Q: How does an antibody grip a surface that mixes acidic and basic helical side chains with the exposed backbone of a strand? The target is a DUF3194 domain-containing protein from the TACK group.

Target: METVEDIGLPELTSEQIEELCSVAEEAARKHVLSKVSPKRIESLNISVETEGTKPVTITVDVEVSLSPIMKNFNVEKLADEAVKEAFSSVEKYLRELKCQSEK

Starting antibody Fv: VH: EVQLQQSGPELVKPGASVKMSCKASGYILKGDTIHWVKQKPGQGLEWIGYIFLFKGLAKYNEKFKGKATLTSDKSSSTAYMELSSLTSEDSAVYYCARYNIHIYWGQGTLVTVSA VL: DIVMTQSPATLSVTPGDRVSLSCRASQSIDEFLHWYRQKSHESPRLLIKYADLLESGIPSRFSGSGSGSDFTLSINSVEPEDVGVYYCQNVWTRVLTFGSGTKLEIK

Co-folded model of the target and the binder:
Amino acid sequence: METVEDIGLPELTSEQIEELCSVAEEAARKHVLSKVSPKRIESLNISVETEGTKPVTITVDVEVSLSPIMKNFNVEKLADEAVKEAFSSVEKYLRELKCQSEK
Amino acid sequence: EVQLQQSGPELVKPGASVKMSCKASGYILKGDTIHWVKQKPGQGLEWIGYIFLFKGLAKYNEKFKGKATLTSDKSSSTAYMELSSLTSEDSAVYYCARYNIHIYWGQGTLVTVSA
Amino acid sequence: DIVMTQSPATLSVTPGDRVSLSCRASQSIDEFLHWYRQKSHESPRLLIKYADLLESGIPSRFSGSGSGSDFTLSINSVEPEDVGVYYCQNVWTRVLTFGSGTKLEIK
């Protein structure tokens, strides 16, 4: 759904890539659930894919289907916001990794 | 409509391993997770972990790390759980549950560990 | 981990009684709680989603209420088919934890 970003220069382990995907997915999920009651959500599909290790490219796609009673709700804006939250959380995780690797 | 079909009962010896399956049907989203839950006879429900069906990313309850291994095969929409180094404490019904926003349960797989 | 505490452990009733089952979370989980009934040798059956949303196909005699850390499942007129063990489930996180259950019996 959303943009592919080159996350950067640090070489990440397989375990770190899995954690990164988990961080991204949870951030997107939390954002959606903070804006829309789960009672009004028919489905939520959050897909986080990675390519490479140096650099790592991360793709985040968020698809939300709401109850028909929510037909005037801007689902596309919600999905875009969730993707932004996912990448914000990824950046935070990477900054924390950089701090740990120094000293 | 059947949504989750689990593999049949297993009678196994201590020290062996067992691998059970959970096949999802119907419309399946990339974000769908399969959770695994243990229930010993006469006892409550204990969460083991989950796996994304299509992506294969798994997370575990710390208590079950080293005991349970979760895998998936997206081409068949099937999740697997393998239990290793079986003891009598592993005798239980094991449920899978498909969860995203809504939850759907499988029928359970009975595992009996007997000498 | 979030601990889910259910009470009472066992509830013996007569058909037609109004009953209430309690579930308490060790921290606030907003409305992120499900209720199940499990009959002998069966999978848990979802009754109530997100504290108060009745699952499709579940009789209207079942209802849920509460938010935060205190939740109630109510059956306004118990029927013999309602015998079983009732579980609450935390769905606040992906670490899905269950209460110890309340066994509902018919006298």

A: It has to suit both charge and hydrogen-bond geometry. All structures and binding changes here are computed, not measured. H: and L: mark the heavy and light chains, numbered sequentially along each; unprefixed residues are the target's.

Q: H:Phe52 rests on Glu25, H:Asn100 hydrogen-bonds to the Leu44 backbone, and L:Arg94 pairs with Glu25 beside Arg29. With H:F52L, H:N100H and L:R94K, is binding tightened or loosened?

A: Greatly loosened, by the look of the prediction. No reliable pose emerges, so contacts cannot explain why.

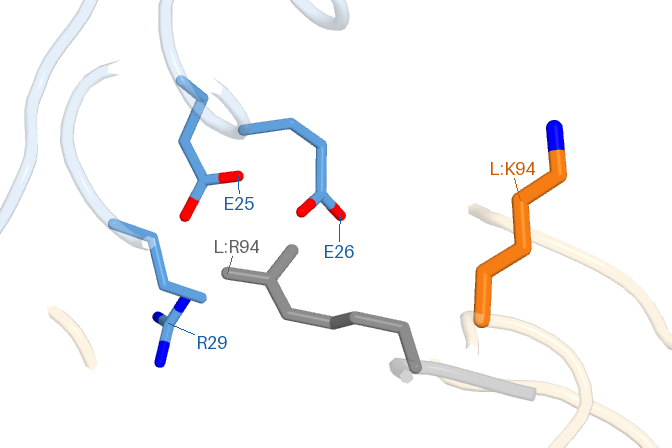
L:R94K overlaid on the earlier pose near Glu25 and Arg29, with old side chain gray, new orange and target blue. Dashes in these pictures mark polar contacts in a single prediction; the text counts only contacts that most of the models share.

Q: H:Ile101 packs against Ile41 and Leu44, and H:His102 bonds to the Glu42 backbone. Are H:I101M and H:H102Q likely to strengthen binding?

A: No, they probably weaken it greatly. The pose is uncertain, though this loop may need its original shapes.

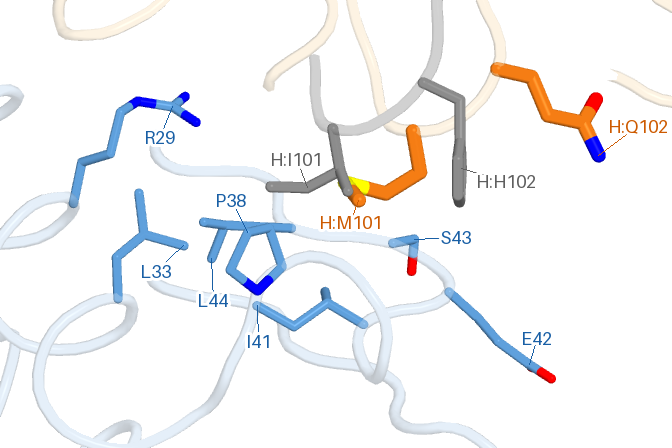
H:I101M and H:H102Q near Ile41, Glu42 and Leu44.

Q: Any benefit from H:N100I and L:R94M, replacing the partners of Leu44 and Glu25?

A: None; they are a predicted liability. No dependable pose results, but both replacements remove polar groups, a possible cause.

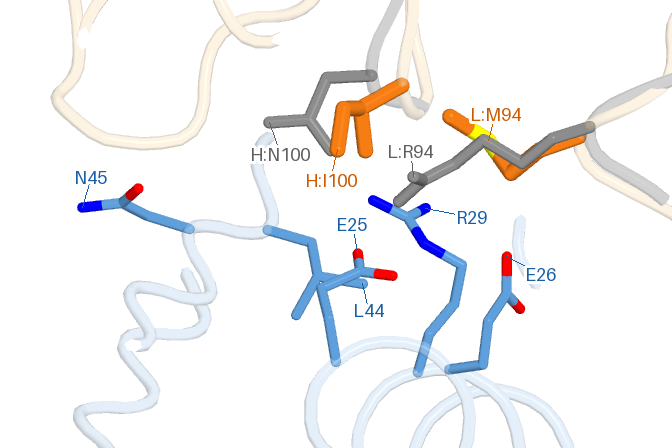
L:R94M and H:N100I overlaid on the earlier pose near Glu25 and Leu44.

Q: Do H:N100S and H:H102V, replacing residues bonded to the Leu44 and Glu42 backbone, make a stronger partner than the running best?

A: No, a much weaker predicted one, with no trustworthy pose. Serine may be too short, and valine's side chain cannot hydrogen-bond.

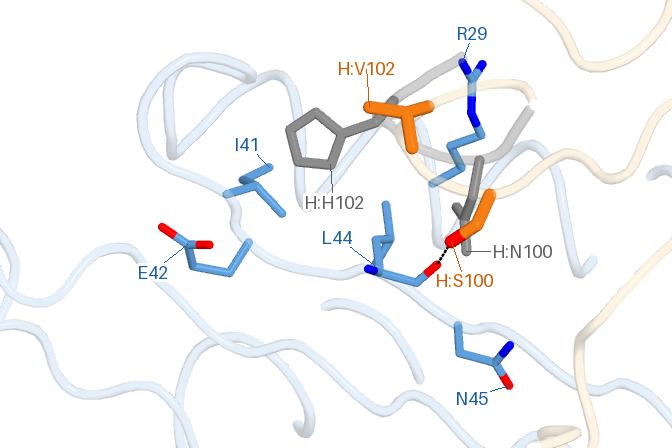
H:N100S and H:H102V near Glu42 and Leu44.

Q: H:Phe52 lies against Glu25, while L:Val91 has no lasting contact. What is the effect of H:F52R with L:V91A?

A: Positive, and strongly so in the model; this candidate becomes the running best. H:Arg52 bridges Glu18 and Glu25 and packs against Cys21, while the L:Ala91 backbone bonds to Arg29. H:Tyr50 also gains Glu18. A cation between two helical carboxylates plausibly helps, although the replacements are not separated.

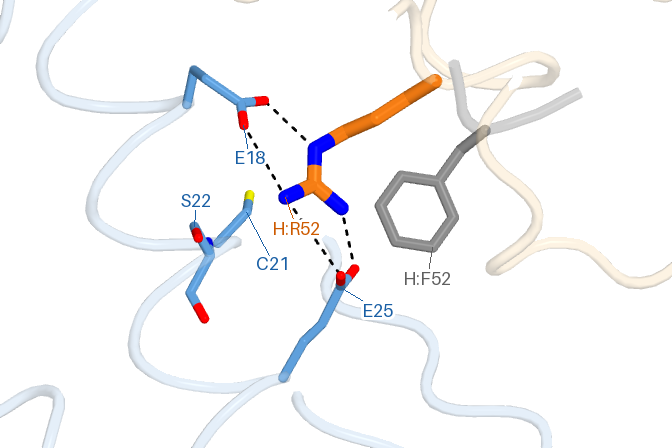
H:F52R among Glu18, Cys21 and Glu25.

Q: H:Arg52 holds those two glutamates, and H:Lys59 pairs with Glu19. Does binding rise after H:R52T and H:K59R?

A: No, predicted binding falls sharply. H:Thr52 has no stable contact, and H:Arg59 bonds to Ser22 instead. Losing three salt bridges is the likely cost.

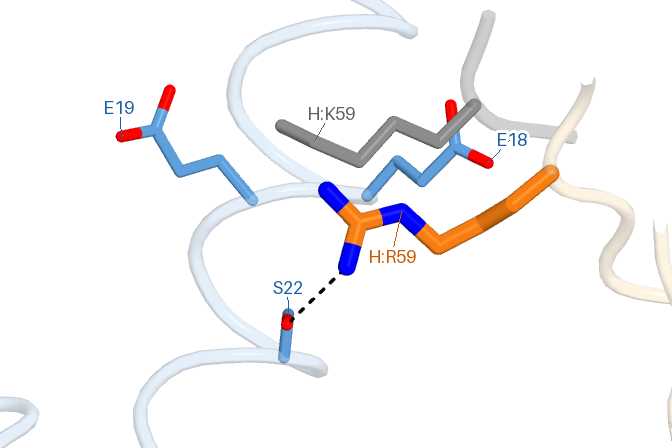
H:K59R near Glu18, Glu19 and Ser22.

Q: H:Arg52 and L:Arg94 both pair with Glu25. Do H:R52I and L:R94K tighten or loosen binding?

A: They loosen it considerably, in the prediction. L:Lys94 keeps its salt bridge, but H:Ile52 disengages and H:Tyr50 loses Glu18, which points toward H:52.

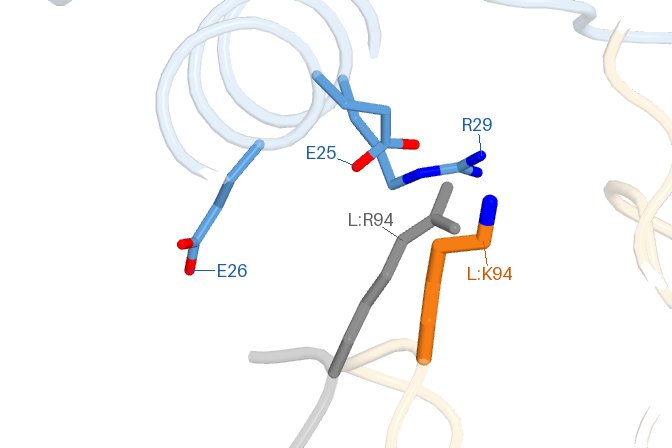
L:R94K near Glu25, Glu26 and Arg29.

Q: H:Asn100 bonds to the Leu44 backbone, and L:Tyr50 lies against Leu33 and Pro38. Are H:N100Y and L:Y50F likely to strengthen binding?

A: No, they probably weaken it. L:Phe50 keeps its packing and H:Tyr100 bonds to the Leu44 and Ile46 backbone, but H:Lys55 and H:His102 lose backbone bonds. The ring may displace neighboring contacts.

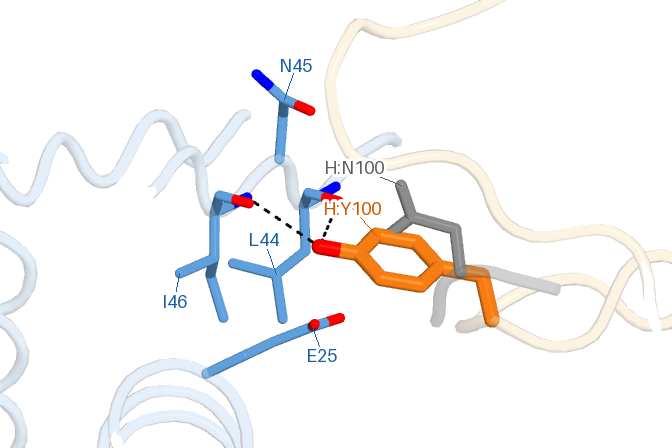
H:N100Y beside Leu44, Asn45 and Ile46.

Q: H:Leu29 touches Asn45, H:Lys55 binds Glu49 and the Val48 backbone, and L:Phe32 meets Lys30 and Leu33. Any benefit from H:L29Y, H:K55Q and L:F32L?

A: Yes, a predicted benefit, and all three carry forward. H:Tyr29 spreads over Asn45, Ile46, Ser47 and Glu63 and bonds to Asp61. H:Gln55 keeps the Val48 bond, and L:Leu32 keeps Leu33. Broader coverage of the strands may outweigh the lost Glu49 bridge.

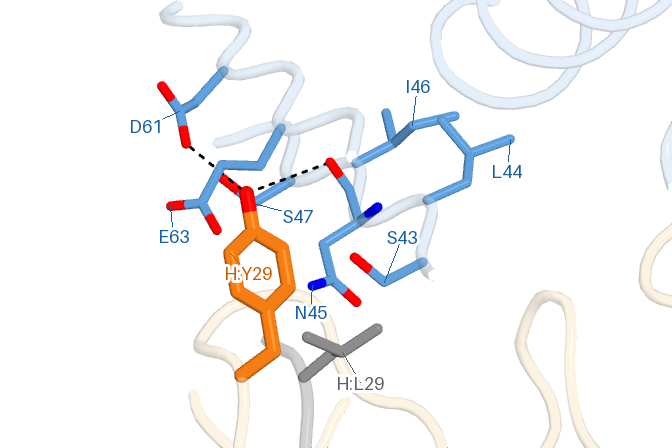
H:L29Y near Asn45, Ser47, Asp61 and Glu63.

Q: H:Tyr29 covers that patch, and H:Asn100 bonds to Leu44 and Asn45. Do H:Y29S and H:N100Q give a stronger partner?

A: No, an equivalent one by prediction, so neither is kept. H:Ser29 bonds to Asn45, H:Gln100 to the Ile46 backbone, and H:Tyr27 to Glu63. These bonds may offset the lost packing.

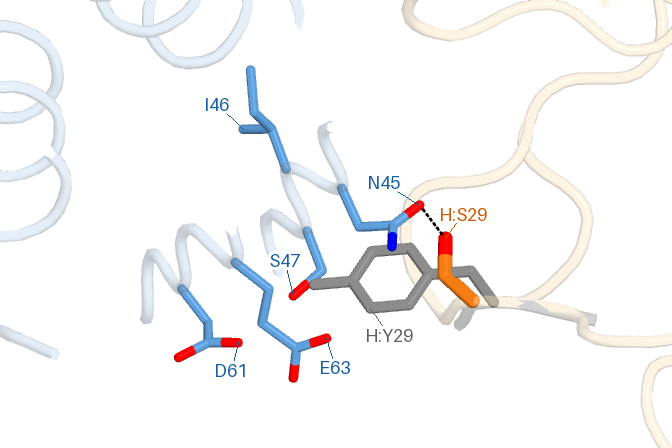
H:Y29S near Asn45 and Glu63.

Q: H:Tyr29 reaches Asp61 and Glu63, H:Leu57 touches Glu18, and L:Leu32 touches Leu33. What is the effect of H:Y29E, H:L57F and L:L32V?

A: Negative, as modelled. H:Phe57 adds Ile17, but H:Glu29 sits near Glu63 and L:Val32 only grazes Leu33. Repulsion and thinner packing could both contribute.

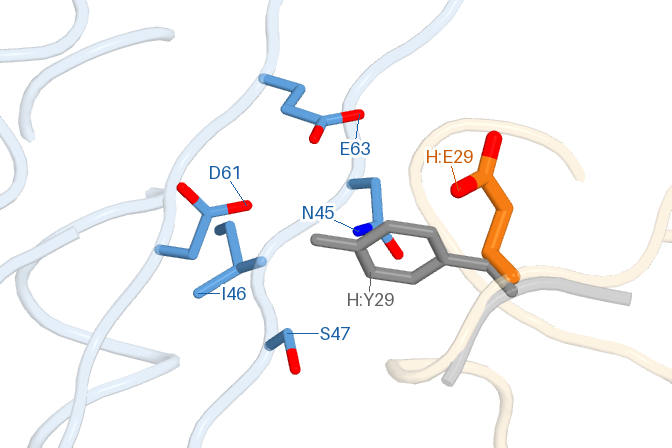
H:Y29E near Asn45, Asp61 and Glu63.

Q: Starting again from H:Tyr29 on the strands and H:Leu57 on Glu18, does binding rise after H:Y29T and H:L57I?

A: No, it is predicted to fall. H:Ile57 retains Glu18, while H:Thr29 merely packs against Asn45, apparently without the compensating bonds of the serine candidate.

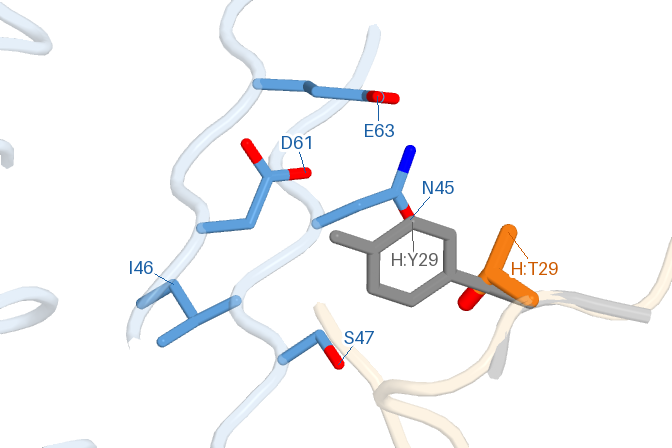
H:Y29T near Asn45, Ile46 and Ser47.

Q: H:Arg52 bridges Glu18 and Glu25, L:Leu32 meets Leu33, and L:Trp92 lies on Lys30. Do H:R52F, L:L32F and L:W92L tighten or loosen binding?

A: They loosen it markedly, the model suggests. L:Phe32 adds Pro38, but H:Phe52 only brushes Ile46 and L:Leu92 loses contact. The missing salt bridges probably matter.

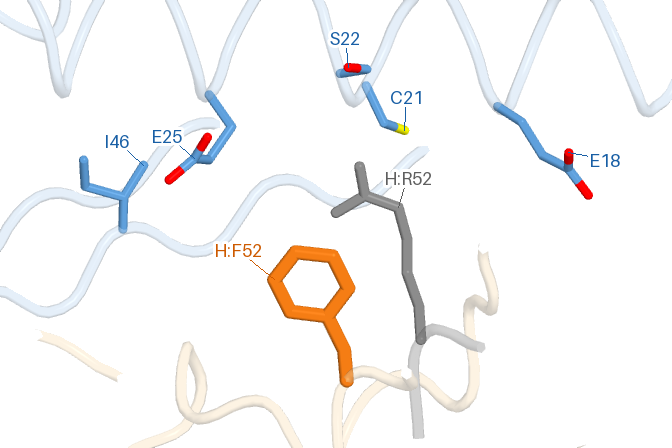
H:R52F near Glu18, Glu25 and Ile46.

Q: H:Gln55 bonds to the Val48 backbone. Is H:Q55N likely to strengthen binding alongside H:R52F and L:W92L, which replace the partners of the glutamates and Lys30?

A: No, it probably weakens greatly. H:Asn55 preserves its bond, while H:Phe52 and L:Leu92 contribute little contact. Suspicion falls on that recurring pair.

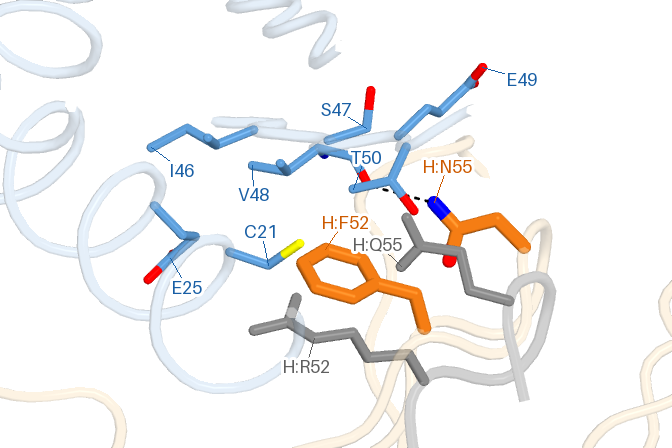
H:R52F and H:Q55N near Glu25, Val48 and Glu49.

Q: H:Arg52 and L:Arg94 share Glu25, and L:Leu53 touches Lys39. Any benefit from H:R52Y, L:L53P and L:R94G?

A: None; they are a large predicted liability. H:Tyr52 keeps only Cys21, L:Pro53 retains Lys39, and L:Gly94 skims Arg29. Glu25 loses both cationic partners, a likely reason.

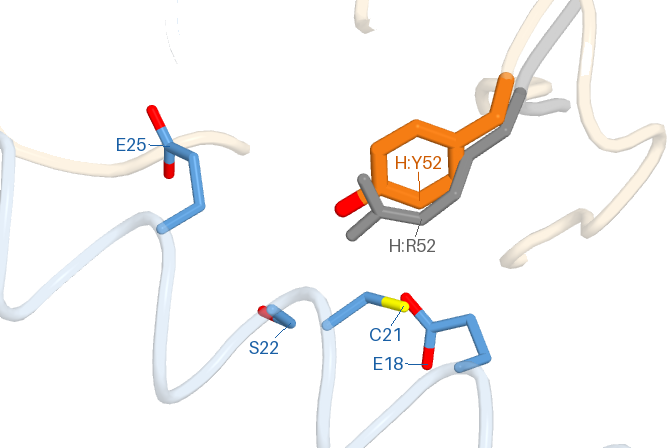
H:R52Y near Glu18, Cys21 and Glu25.

Q: H:Gln55 holds the Val48 backbone, and L:Thr93 grazes Glu26. Do H:Q55D and L:T93L give a stronger partner?

A: No, a weaker one in the model. L:Leu93 packs against Glu26, but H:Asp55 lets go. Unlike lysine, glutamine or asparagine, aspartate has no side-chain donor, and nearby Glu49 may repel it.

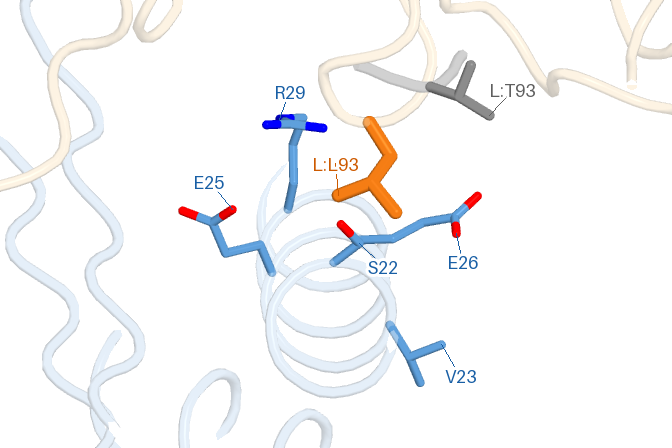
L:T93L near Glu25, Glu26 and Arg29.

Q: Neither H:Thr33 nor H:Tyr99 touches the target consistently. What is the effect of H:T33L and H:Y99F?

A: Positive, by prediction, and both are kept. H:Leu33 just reaches Glu25 and H:Phe99 still has no stable contact, so direct contacts explain little. The backbones of L:Ala91 and L:Trp92 gain bonds to Arg29 and Lys30, perhaps through altered loop seating.

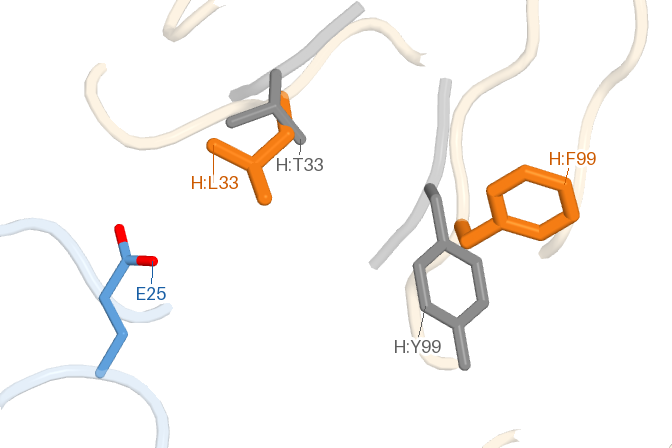
H:T33L and H:Y99F near Glu25.

Q: Which design is best overall?

A: That candidate, predicted to bind far better than the start, with a confidently modelled interface. It carries H:L29Y, H:T33L, H:F52R, H:K55Q, H:Y99F, L:F32L and L:V91A.

Final sequence: VH: EVQLQQSGPELVKPGASVKMSCKASGYIYKGDLIHWVKQKPGQGLEWIGYIRLFQGLAKYNEKFKGKATLTSDKSSSTAYMELSSLTSEDSAVYYCARFNIHIYWGQGTLVTVSA VL: DIVMTQSPATLSVTPGDRVSLSCRASQSIDELLHWYRQKSHESPRLLIKYADLLESGIPSRFSGSGSGSDFTLSINSVEPEDVGVYYCQNAWTRVLTFGSGTKLEIK

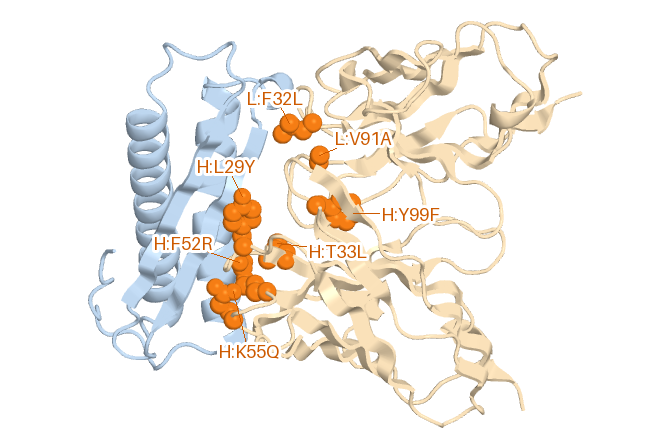
The final complex, with target pale blue, binder pale orange and changed side chains as orange spheres.

Q: What does this target want from a binder?

A: The predictions favor cations along the acidic helix, above all H:Arg52 between Glu18 and Glu25, supported by H:Lys59 at Glu19 and H:Tyr50 at Glu18. Lys39 takes the opposite charge, from L:Glu31 and L:Asp52.

Along the strand backbone they favor hydrogen-bond donors: H:Gln55, H:His102 and an amide at H:100. H:Tyr29 suits the strand face, though serine matches it when paired with H:Gln100. H:Ile101 and L:Leu32 supply nonpolar packing, while L:Trp92 and L:Arg94 meet Lys30 and Arg29.

They disfavor uncharged residues at H:52, acids at H:29 or H:55, and replacing H:Asn100 with rings, isoleucine or serine. Because replacements always come in groups, each single-position preference remains an inference.